# Reading an antibody interface on a bacterial GIY-YIG protein

The starting design is an antibody Fv whose heavy and light chains both rest against a bacterial GIY-YIG domain-containing protein. Every structure here is computed, and each verdict on binding is a prediction drawn from a modeled interface, never a measurement.

Target: MVWSLYILRCGDGTLYTGVATDVARRLGEHQAQGPKAAKYVRGRAPLELVHTREVGTRSEALKEEWRIKRLSRAQKEALLLV

Starting design: VH: EVQLQQSGGELAKPGASVKMSCKSSGYMGLGVTIHWAKQAAGAGLEWIGYINPLVGQPAYNAAFKGKATLAADKSSSTAYMAAAALTSEDSAVYYCARNKYGLLVYWGQGTTLTVSS VL: DVLMTQAPLTLPVSLGDQASISCRSSQAVNFGGGNNYLEWYLQKPGQSPALLIYKASNRFSGVPDRFSGSGSGTDFTLKISRVEAEDLGVYYCFQHLYFPKTFGGGTKLEIK

Here is the predicted structure of the unmutated complex.
């Protein structure tokens, strides 16, 4: 089972980082704004997917998520370059 | 090369409804969004909203909420915009645009809607 | 909503002139001092908008180097060093950091 990292831009301009095995399903859960949505993104719709990549195991993905969450805004934006 | 083909122009009476389409070529990845913009005659561009065809939930500029309805059919790579209760103020060219990494790079040719007075 | 104000509304020029177009946002479009979520589009007569500049200062693929963008935060400028006939049309700035995404009112570049 492969875990992916993803980054959403929220309606207030902030960035949210998460991990999932199915990013499409997870994005749908966040966008529905119900109990399956992460607390941070509730009230910050709409959500735009701005980055995603496969990472690997759950443990590897959680480590990467933690690293990404500590980055500055400018560093996160560098990940969004084409 | 991604290309967007929009449906033909529409002539409508006040109070009617219209549905226009925007067909995208090329691969439709998860991050793809189709955006819509209005340009009334002699006026500037106004952003309406977007839809992610693979996710299906649209987002709207509040100014168009209740006027415009966005939908998508991922199997045909086609996005739709419907508008109801038409008035002469809805007369405009409507563009669709597809993002590339968050930038509106690909634009359709526009669909002209004329609502008779 | 973030209001995008362009000046001038109409910019008459002679071919070969330098042109300068201003765009001001009611709110900074560079979160935390990072990238500016500000694009410039050109809509030539009878055509769809086309991307010219992204992130305030980067020329999109195929855009001639006579186009340059500058500015940060709330104050942005598009310059054309030597206007050519193919540059005529309406220029729009566009912010997409905040929802709803918003265009400026446009600047029409036309021949004197």

Numbering runs sequentially along each chain, without an antibody scheme. Heavy-chain L30 lies against target V23, A24 and L49, while heavy-chain CDR-H2 reaches target L27, Q31, P46 and L47. Light-chain CDR-L1 meets the target helix carrying R73 and E77, and CDR-L3 follows the target's G11–G13 turn. Each round makes replacements in the current lead, initially this design, and is judged against it.

## Round 1

What happens with heavy-chain T33K + V55L?

Prediction: The pair is predicted to be harmful. In CDR-H1, K33 turns a faint contact with target E48 into a salt bridge and hydrogen-bonds to the target L49 backbone. In CDR-H2, position 55 shifts from target L27 to A24. Heavy-chain L30 loses target A24 and L49, and heavy-chain Y50 loses its hydrogen bond, which may outweigh the gains.

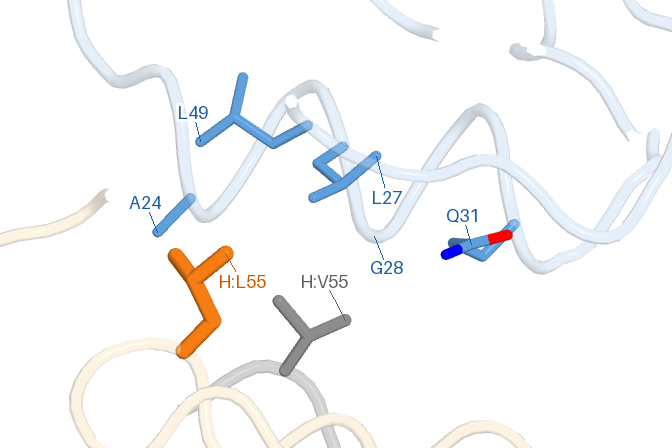
Heavy-chain V55L near target A24 and L27, with the old side chain gray, the new one orange and target residues blue. Each close-up shows one of several predicted models, with close polar atoms joined by dashes; only those that persist from model to model count as bonds in the text.

## Round 2

How does heavy-chain L30F + G31N with light-chain Y37G fare?

Prediction: This set is predicted to be very harmful. No reliable pose emerges, so new contacts cannot be read. The replacements enlarge two residues beside target L49 and remove a ring that hydrogen-bonded to target R73 and E77, but their effects cannot be separated.

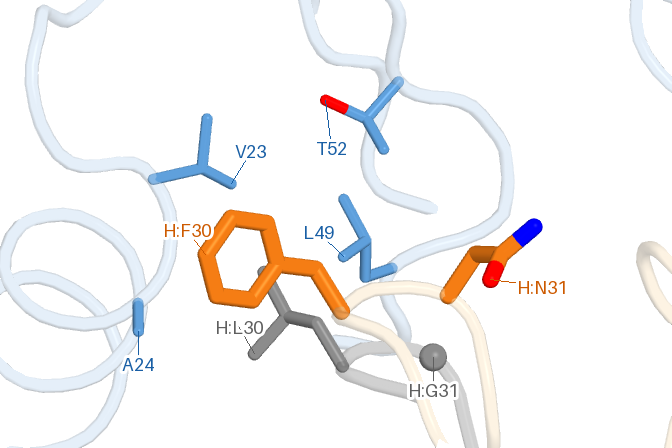
Heavy-chain L30F + G31N beside target V23, A24 and L49.

## Round 3

What follows from heavy-chain Y101K with light-chain G32N?

Prediction: The combination is predicted to be helpful and becomes the current lead. In CDR-H3, tyrosine packed against target V82, whereas lysine only brushes L81 and V82. Light-chain N32 grazes target R73, where glycine made no lasting contact. Such light contacts do not explain the gain.

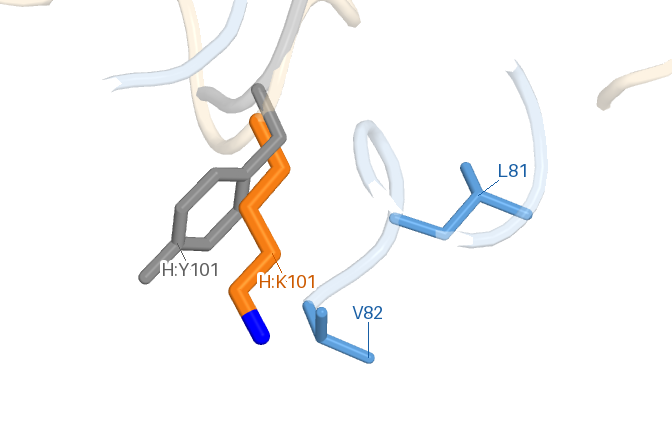
Heavy-chain Y101K beside target L81 and V82.

## Round 4

What about heavy-chain A59K with light-chain N32S?

Prediction: These replacements are predicted to be strongly harmful. Heavy-chain K59 keeps alanine's contact with target P46 and adds a hydrogen bond to the Q31 backbone. Light-chain S32 skims target R73 as asparagine did. Confining a long, charged side chain may cost more than its new bond repays.

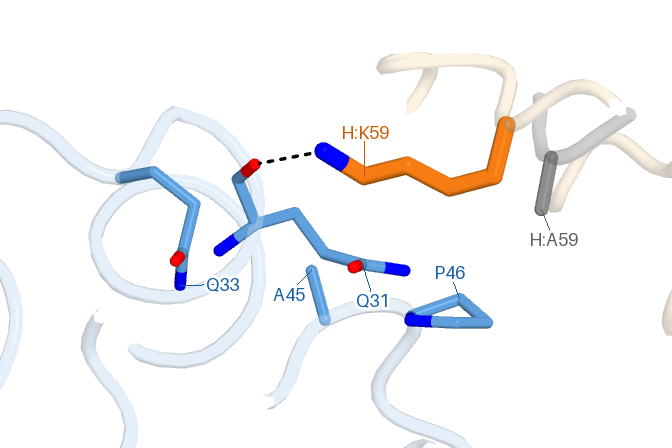
Heavy-chain A59K near target Q31 and P46.

## Round 5

Where does heavy-chain G29D + G102L with light-chain Y98R take the design?

Prediction: The trio is predicted to be helpful and forms the new lead. Heavy-chain L102 packs against target V50 and L80, nonpolar residues that glycine left untouched, while heavy-chain D29 makes no lasting contact. Light-chain R98 trades tyrosine's packing on target D12 and G13 for a hydrogen bond to the D12 backbone.

Light-chain H96 also gains hydrogen bonds to target R9, although light-chain N35 and Y37 each give up a contact. Burying leucine is a plausible source of the gain, but no replacement is tested alone.

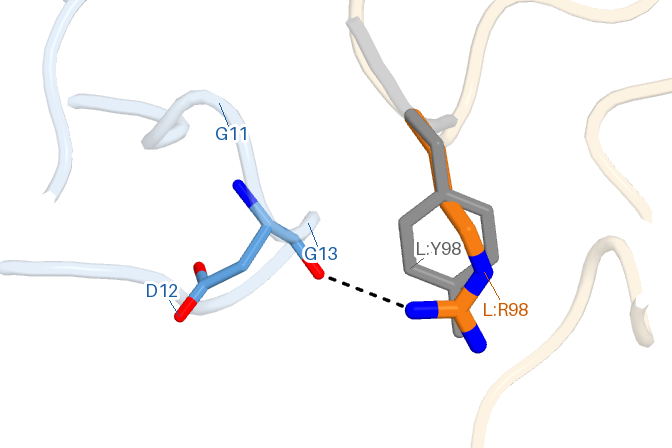
Light-chain Y98R beside target G11, D12 and G13.

## Round 6

What comes of heavy-chain Y50K with light-chain F31Y?

Prediction: Together they are predicted to be very harmful. Heavy-chain K50 swaps tyrosine's hydrogen bond to the target L47 backbone for a salt bridge with E48. Light-chain Y31 touches target T14 and R73 just as phenylalanine did. Light-chain K101 already pairs with target E48, so another lysine may be poor compensation for the lost ring.

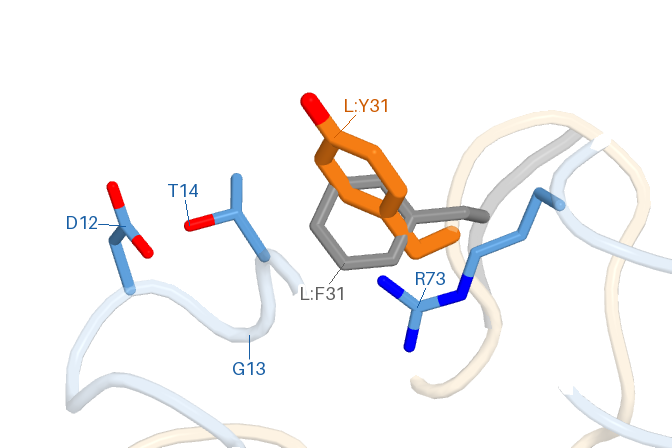
Light-chain F31Y near target T14 and R73.

## Round 7

How does heavy-chain L30Q with light-chain N35S turn out?

Prediction: This pairing is predicted to be harmful. Heavy-chain Q30 keeps target V23 and hydrogen-bonds to the A24 backbone, but gives up leucine's packing on A24 and L49. Light-chain S35 exchanges packing on target E77 for an extra hydrogen bond. A polar amide probably suits the greasy patch around target V23 less well than leucine.

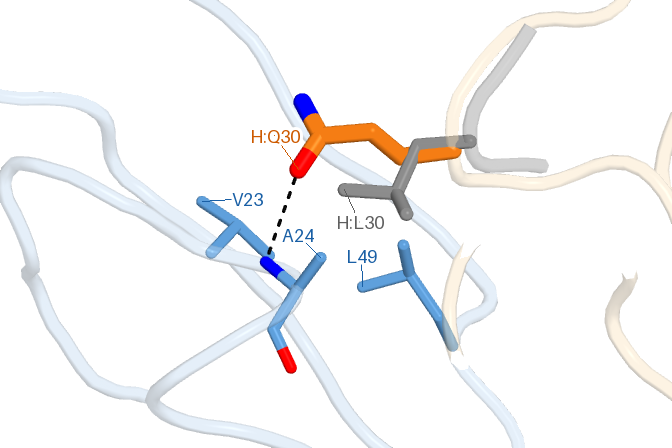
Heavy-chain L30Q near target V23, A24 and L49.

## Round 8

What does light-chain H96W + K101Q do?

Prediction: The change is predicted to be harmless, leaving the lead in place. W96 keeps its backbone hydrogen bond to target R9 and substitutes packing for histidine's side-chain bond. Q101 loses the salt bridge to target E48 but also removes a positive charge near target R9. Those two effects may cancel.

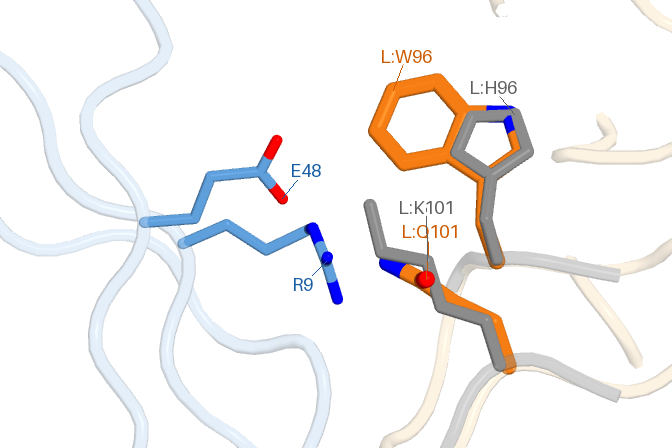
Light-chain H96W + K101Q beside target R9 and E48.

## Round 9

And light-chain L97P + K101M?

Prediction: These two are predicted to be severely harmful, and the model finds no dependable pose. L97 had rested on target G13, and K101 had paired with target E48. Since round 8 tolerates losing that salt bridge, proline is the likelier cause, perhaps by distorting the CDR-L3 backbone.

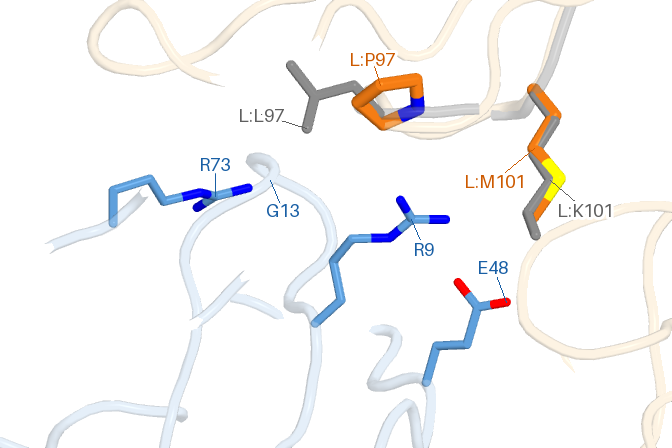
Light-chain L97P + K101M, laid onto the earlier design's pose, near target R9, G13 and E48.

## Round 10

What is the effect of light-chain N35H + L97Q + F99S?

Prediction: Taken together, they are predicted to be harmless, and the lead stands. H35 retains asparagine's contacts with target E77 and adds a hydrogen bond. Q97 only grazes target G13 and its surroundings. S99 preserves both the backbone-to-backbone bond with target G11 and the packing on G11 and P46, suggesting that backbone placement matters more here than the aromatic ring.

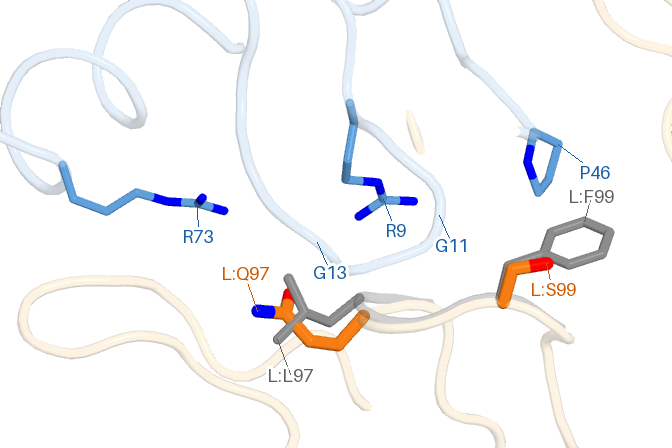
Light-chain L97Q + F99S near target G11, G13 and P46.

## Round 11

How does the design respond to heavy-chain Q57N + A59I?

Prediction: The result is predicted to be harmful. N57 hydrogen-bonds to target Q31 where glutamine packed against it, and I59 still meets target P46. Heavy-chain Y50 loses its bond to the target L47 backbone. Alongside round 4, this suggests that position 59 has little room for a larger residue.

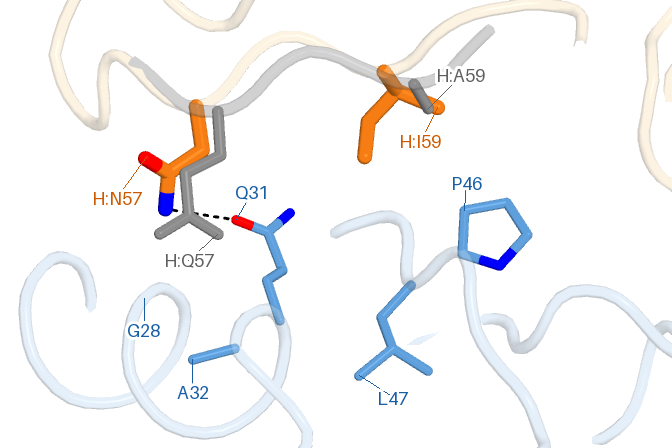
Heavy-chain Q57N + A59I near target Q31, P46 and L47.

## Round 12

What should we expect from heavy-chain L30V with light-chain Y37F?

Prediction: With no clear shift either way, the pair is predicted to be harmless and is not kept. Heavy-chain V30 covers the same target V23, A24 and L49 as leucine. Light-chain F37 still packs on target E77 but lacks the hydroxyl that bonded to it. Light-chain N35 gains a bond to that glutamate, possibly compensating.

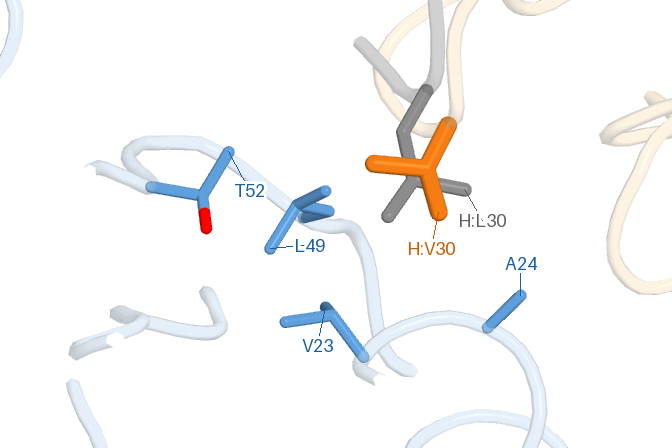
Heavy-chain L30V beside target V23, A24 and L49.

## Round 13

How does light-chain F31T + H96N compare?

Prediction: This variant is predicted to be harmless but no improvement. T31 keeps target R73, loses T14 and adds a hydrogen bond to E77. N96 reproduces histidine's hydrogen bonds to target R9. Both smaller polar residues find partners, which may explain the even result.

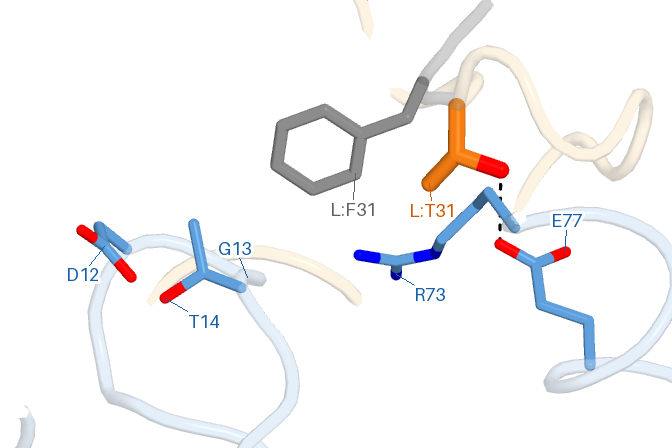
Light-chain F31T near target T14, R73 and E77.

## Round 14

What happens with light-chain F31M + L97R?

Prediction: The two are predicted to be highly harmful. M31 holds target R73 and exchanges T14 for G13. R97 leaves target G13 and bonds to the D12 backbone, while light-chain R98 loses its own bond there. The adjacent arginines may compete, and the added positive charge near target R9 and R73 may also cost something.

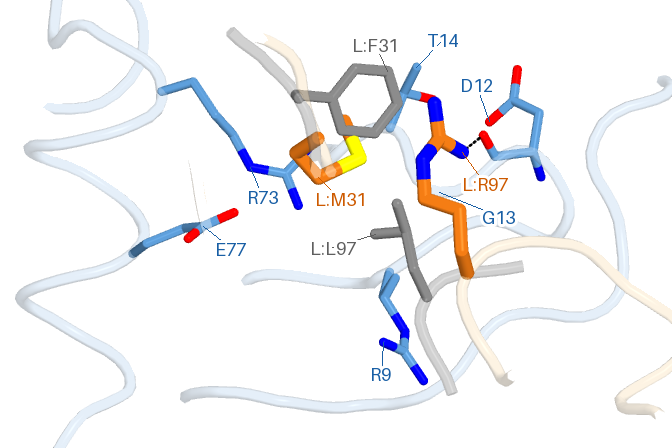
Light-chain F31M + L97R near target D12, G13 and R73.

## Round 15

Where does heavy-chain Q57N + K101S leave things?

Prediction: This combination is predicted to be harmless, so the lead is unchanged. N57 packs on target Q31 as glutamine does. In the current lead, heavy-chain K101 packs against target L81 and bonds to its backbone. Serine loses both contacts, so they appear dispensable. Tolerance of Q57N here also points toward A59I as the trouble in round 11.

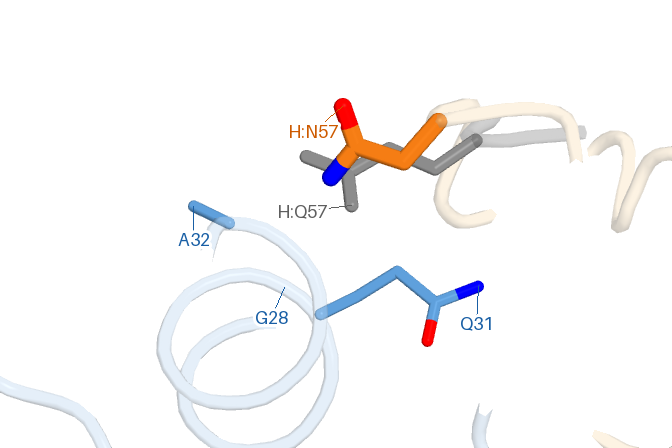
Heavy-chain Q57N beside target G28, Q31 and A32.

## Round 16

What results from heavy-chain G31L with light-chain F31M?

Prediction: The pair is predicted to be helpful and takes over as the current lead. Where glycine scarcely reached target L49, heavy-chain L31 lies along the strand at L49, V50, H51 and T52, although heavy-chain L30 releases L49. Light-chain M31 keeps target T14 and R73 and adds G13.

Covering the strand with a nonpolar side chain plausibly drives the gain, though methionine may contribute. Its presence here also makes L97R the likelier problem in round 14.

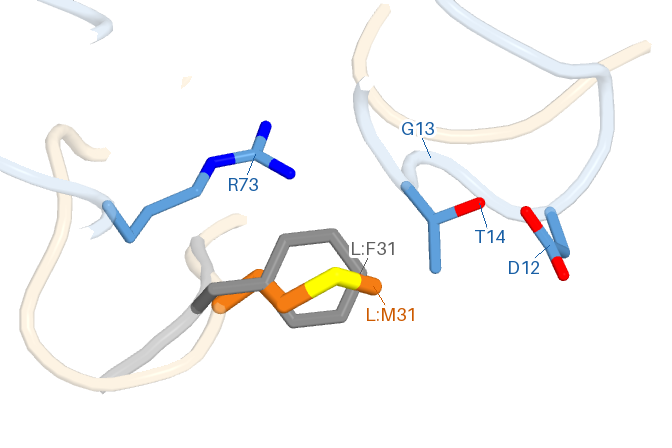
Light-chain F31M beside target G13, T14 and R73.

## Round 17

What about light-chain Y37A + L97I?

Prediction: These replacements are predicted to be harmless and are not carried forward. A37 gives up tyrosine's packing and hydrogen bond with target E77, while light-chain N35 gains a bond there. I97 rests on target G13 like leucine. The tyrosine seems optional in this lead, so its loss alone may not explain round 2.

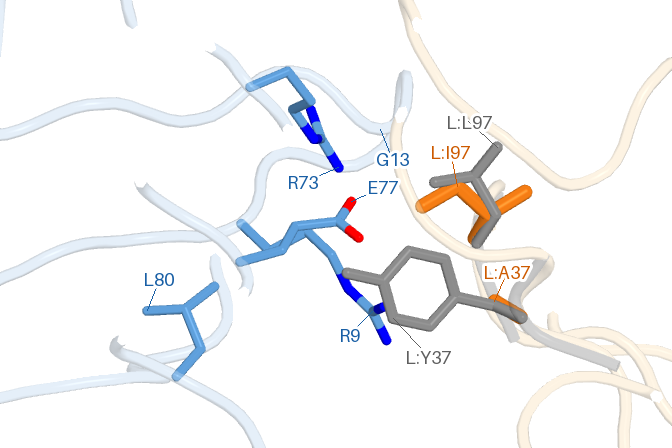
Light-chain L97I + Y37A near target R9, G13 and E77.

## Round 18

How does heavy-chain L30I + L31Y with light-chain K101R fare?

Prediction: The set is predicted to be harmful. Heavy-chain I30 regains target L49. Heavy-chain Y31 bonds to the target T52 backbone but loses V50, and heavy-chain L102 loses target L80. Light-chain R101 retains the salt bridge to target E48 and the like charge near R9. Weakened nonpolar packing is a plausible cause.

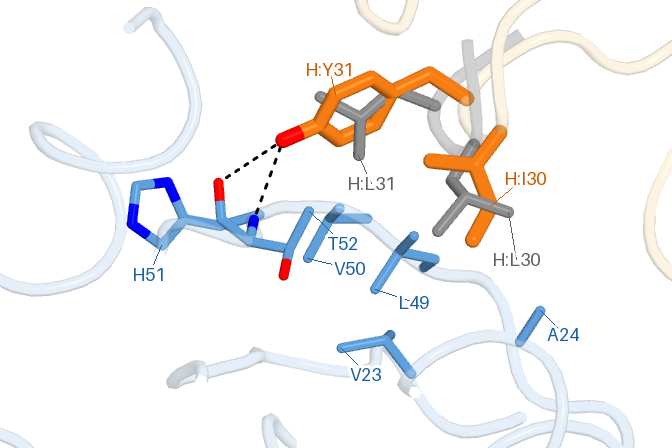
Heavy-chain L31Y + L30I near target L49, V50 and T52.

## What this target wants from a binder

The best design comes from round 16 and is predicted to bind far better than the start. It carries heavy-chain G29D + G31L + Y101K + G102L and light-chain F31M + G32N + Y98R, and its interface is modeled with confidence.

Best design: VH: EVQLQQSGGELAKPGASVKMSCKSSGYMDLLVTIHWAKQAAGAGLEWIGYINPLVGQPAYNAAFKGKATLAADKSSSTAYMAAAALTSEDSAVYYCARNKKLLLVYWGQGTTLTVSS VL: DVLMTQAPLTLPVSLGDQASISCRSSQAVNMNGGNNYLEWYLQKPGQSPALLIYKASNRFSGVPDRFSGSGSGTDFTLKISRVEAEDLGVYYCFQHLRFPKTFGGGTKLEIK

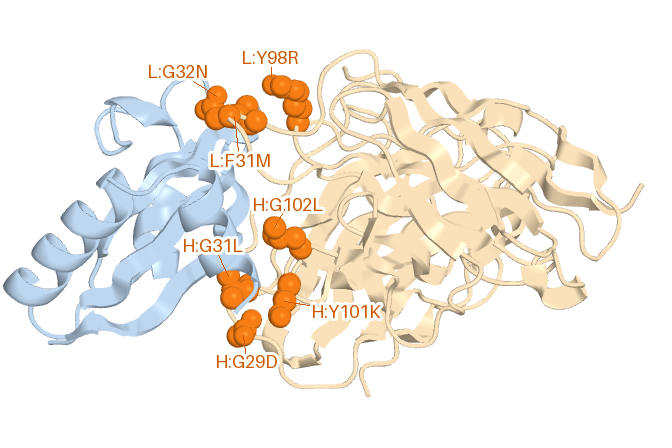
The whole final complex, with the target pale blue, the binder pale orange and side chains that differ from the start as orange spheres.

Because replacements come in groups, preferences at single positions are inferences. The predictions favor aliphatic heavy-chain side chains on the target's nonpolar surfaces: leucine or valine at 30 against V23 and A24, leucine at 31 along L49–T52, and leucine at 102 against V50 and L80. They also favor keeping heavy-chain Y50 beside target E48 and a small A59 against target P46.

On the light chain, the favored arrangement keeps backbone hydrogen bonds from positions 96 and 99 to target R9 and G11, with R98 reaching target D12 and M31 lying across target G13, T14 and R73. Target E77 accepts several hydrogen-bond partners, and side chains at light-chain 37, 96, 99 and 101 appear adaptable.

The predictions argue against proline or arginine at light-chain 97, bulk at heavy-chain 59, glutamine at heavy-chain 30, and lysines aimed at target E48 from heavy-chain 33 or 50. A new hydrogen bond or salt bridge is a poor guide to predicted binding when existing packing is lost.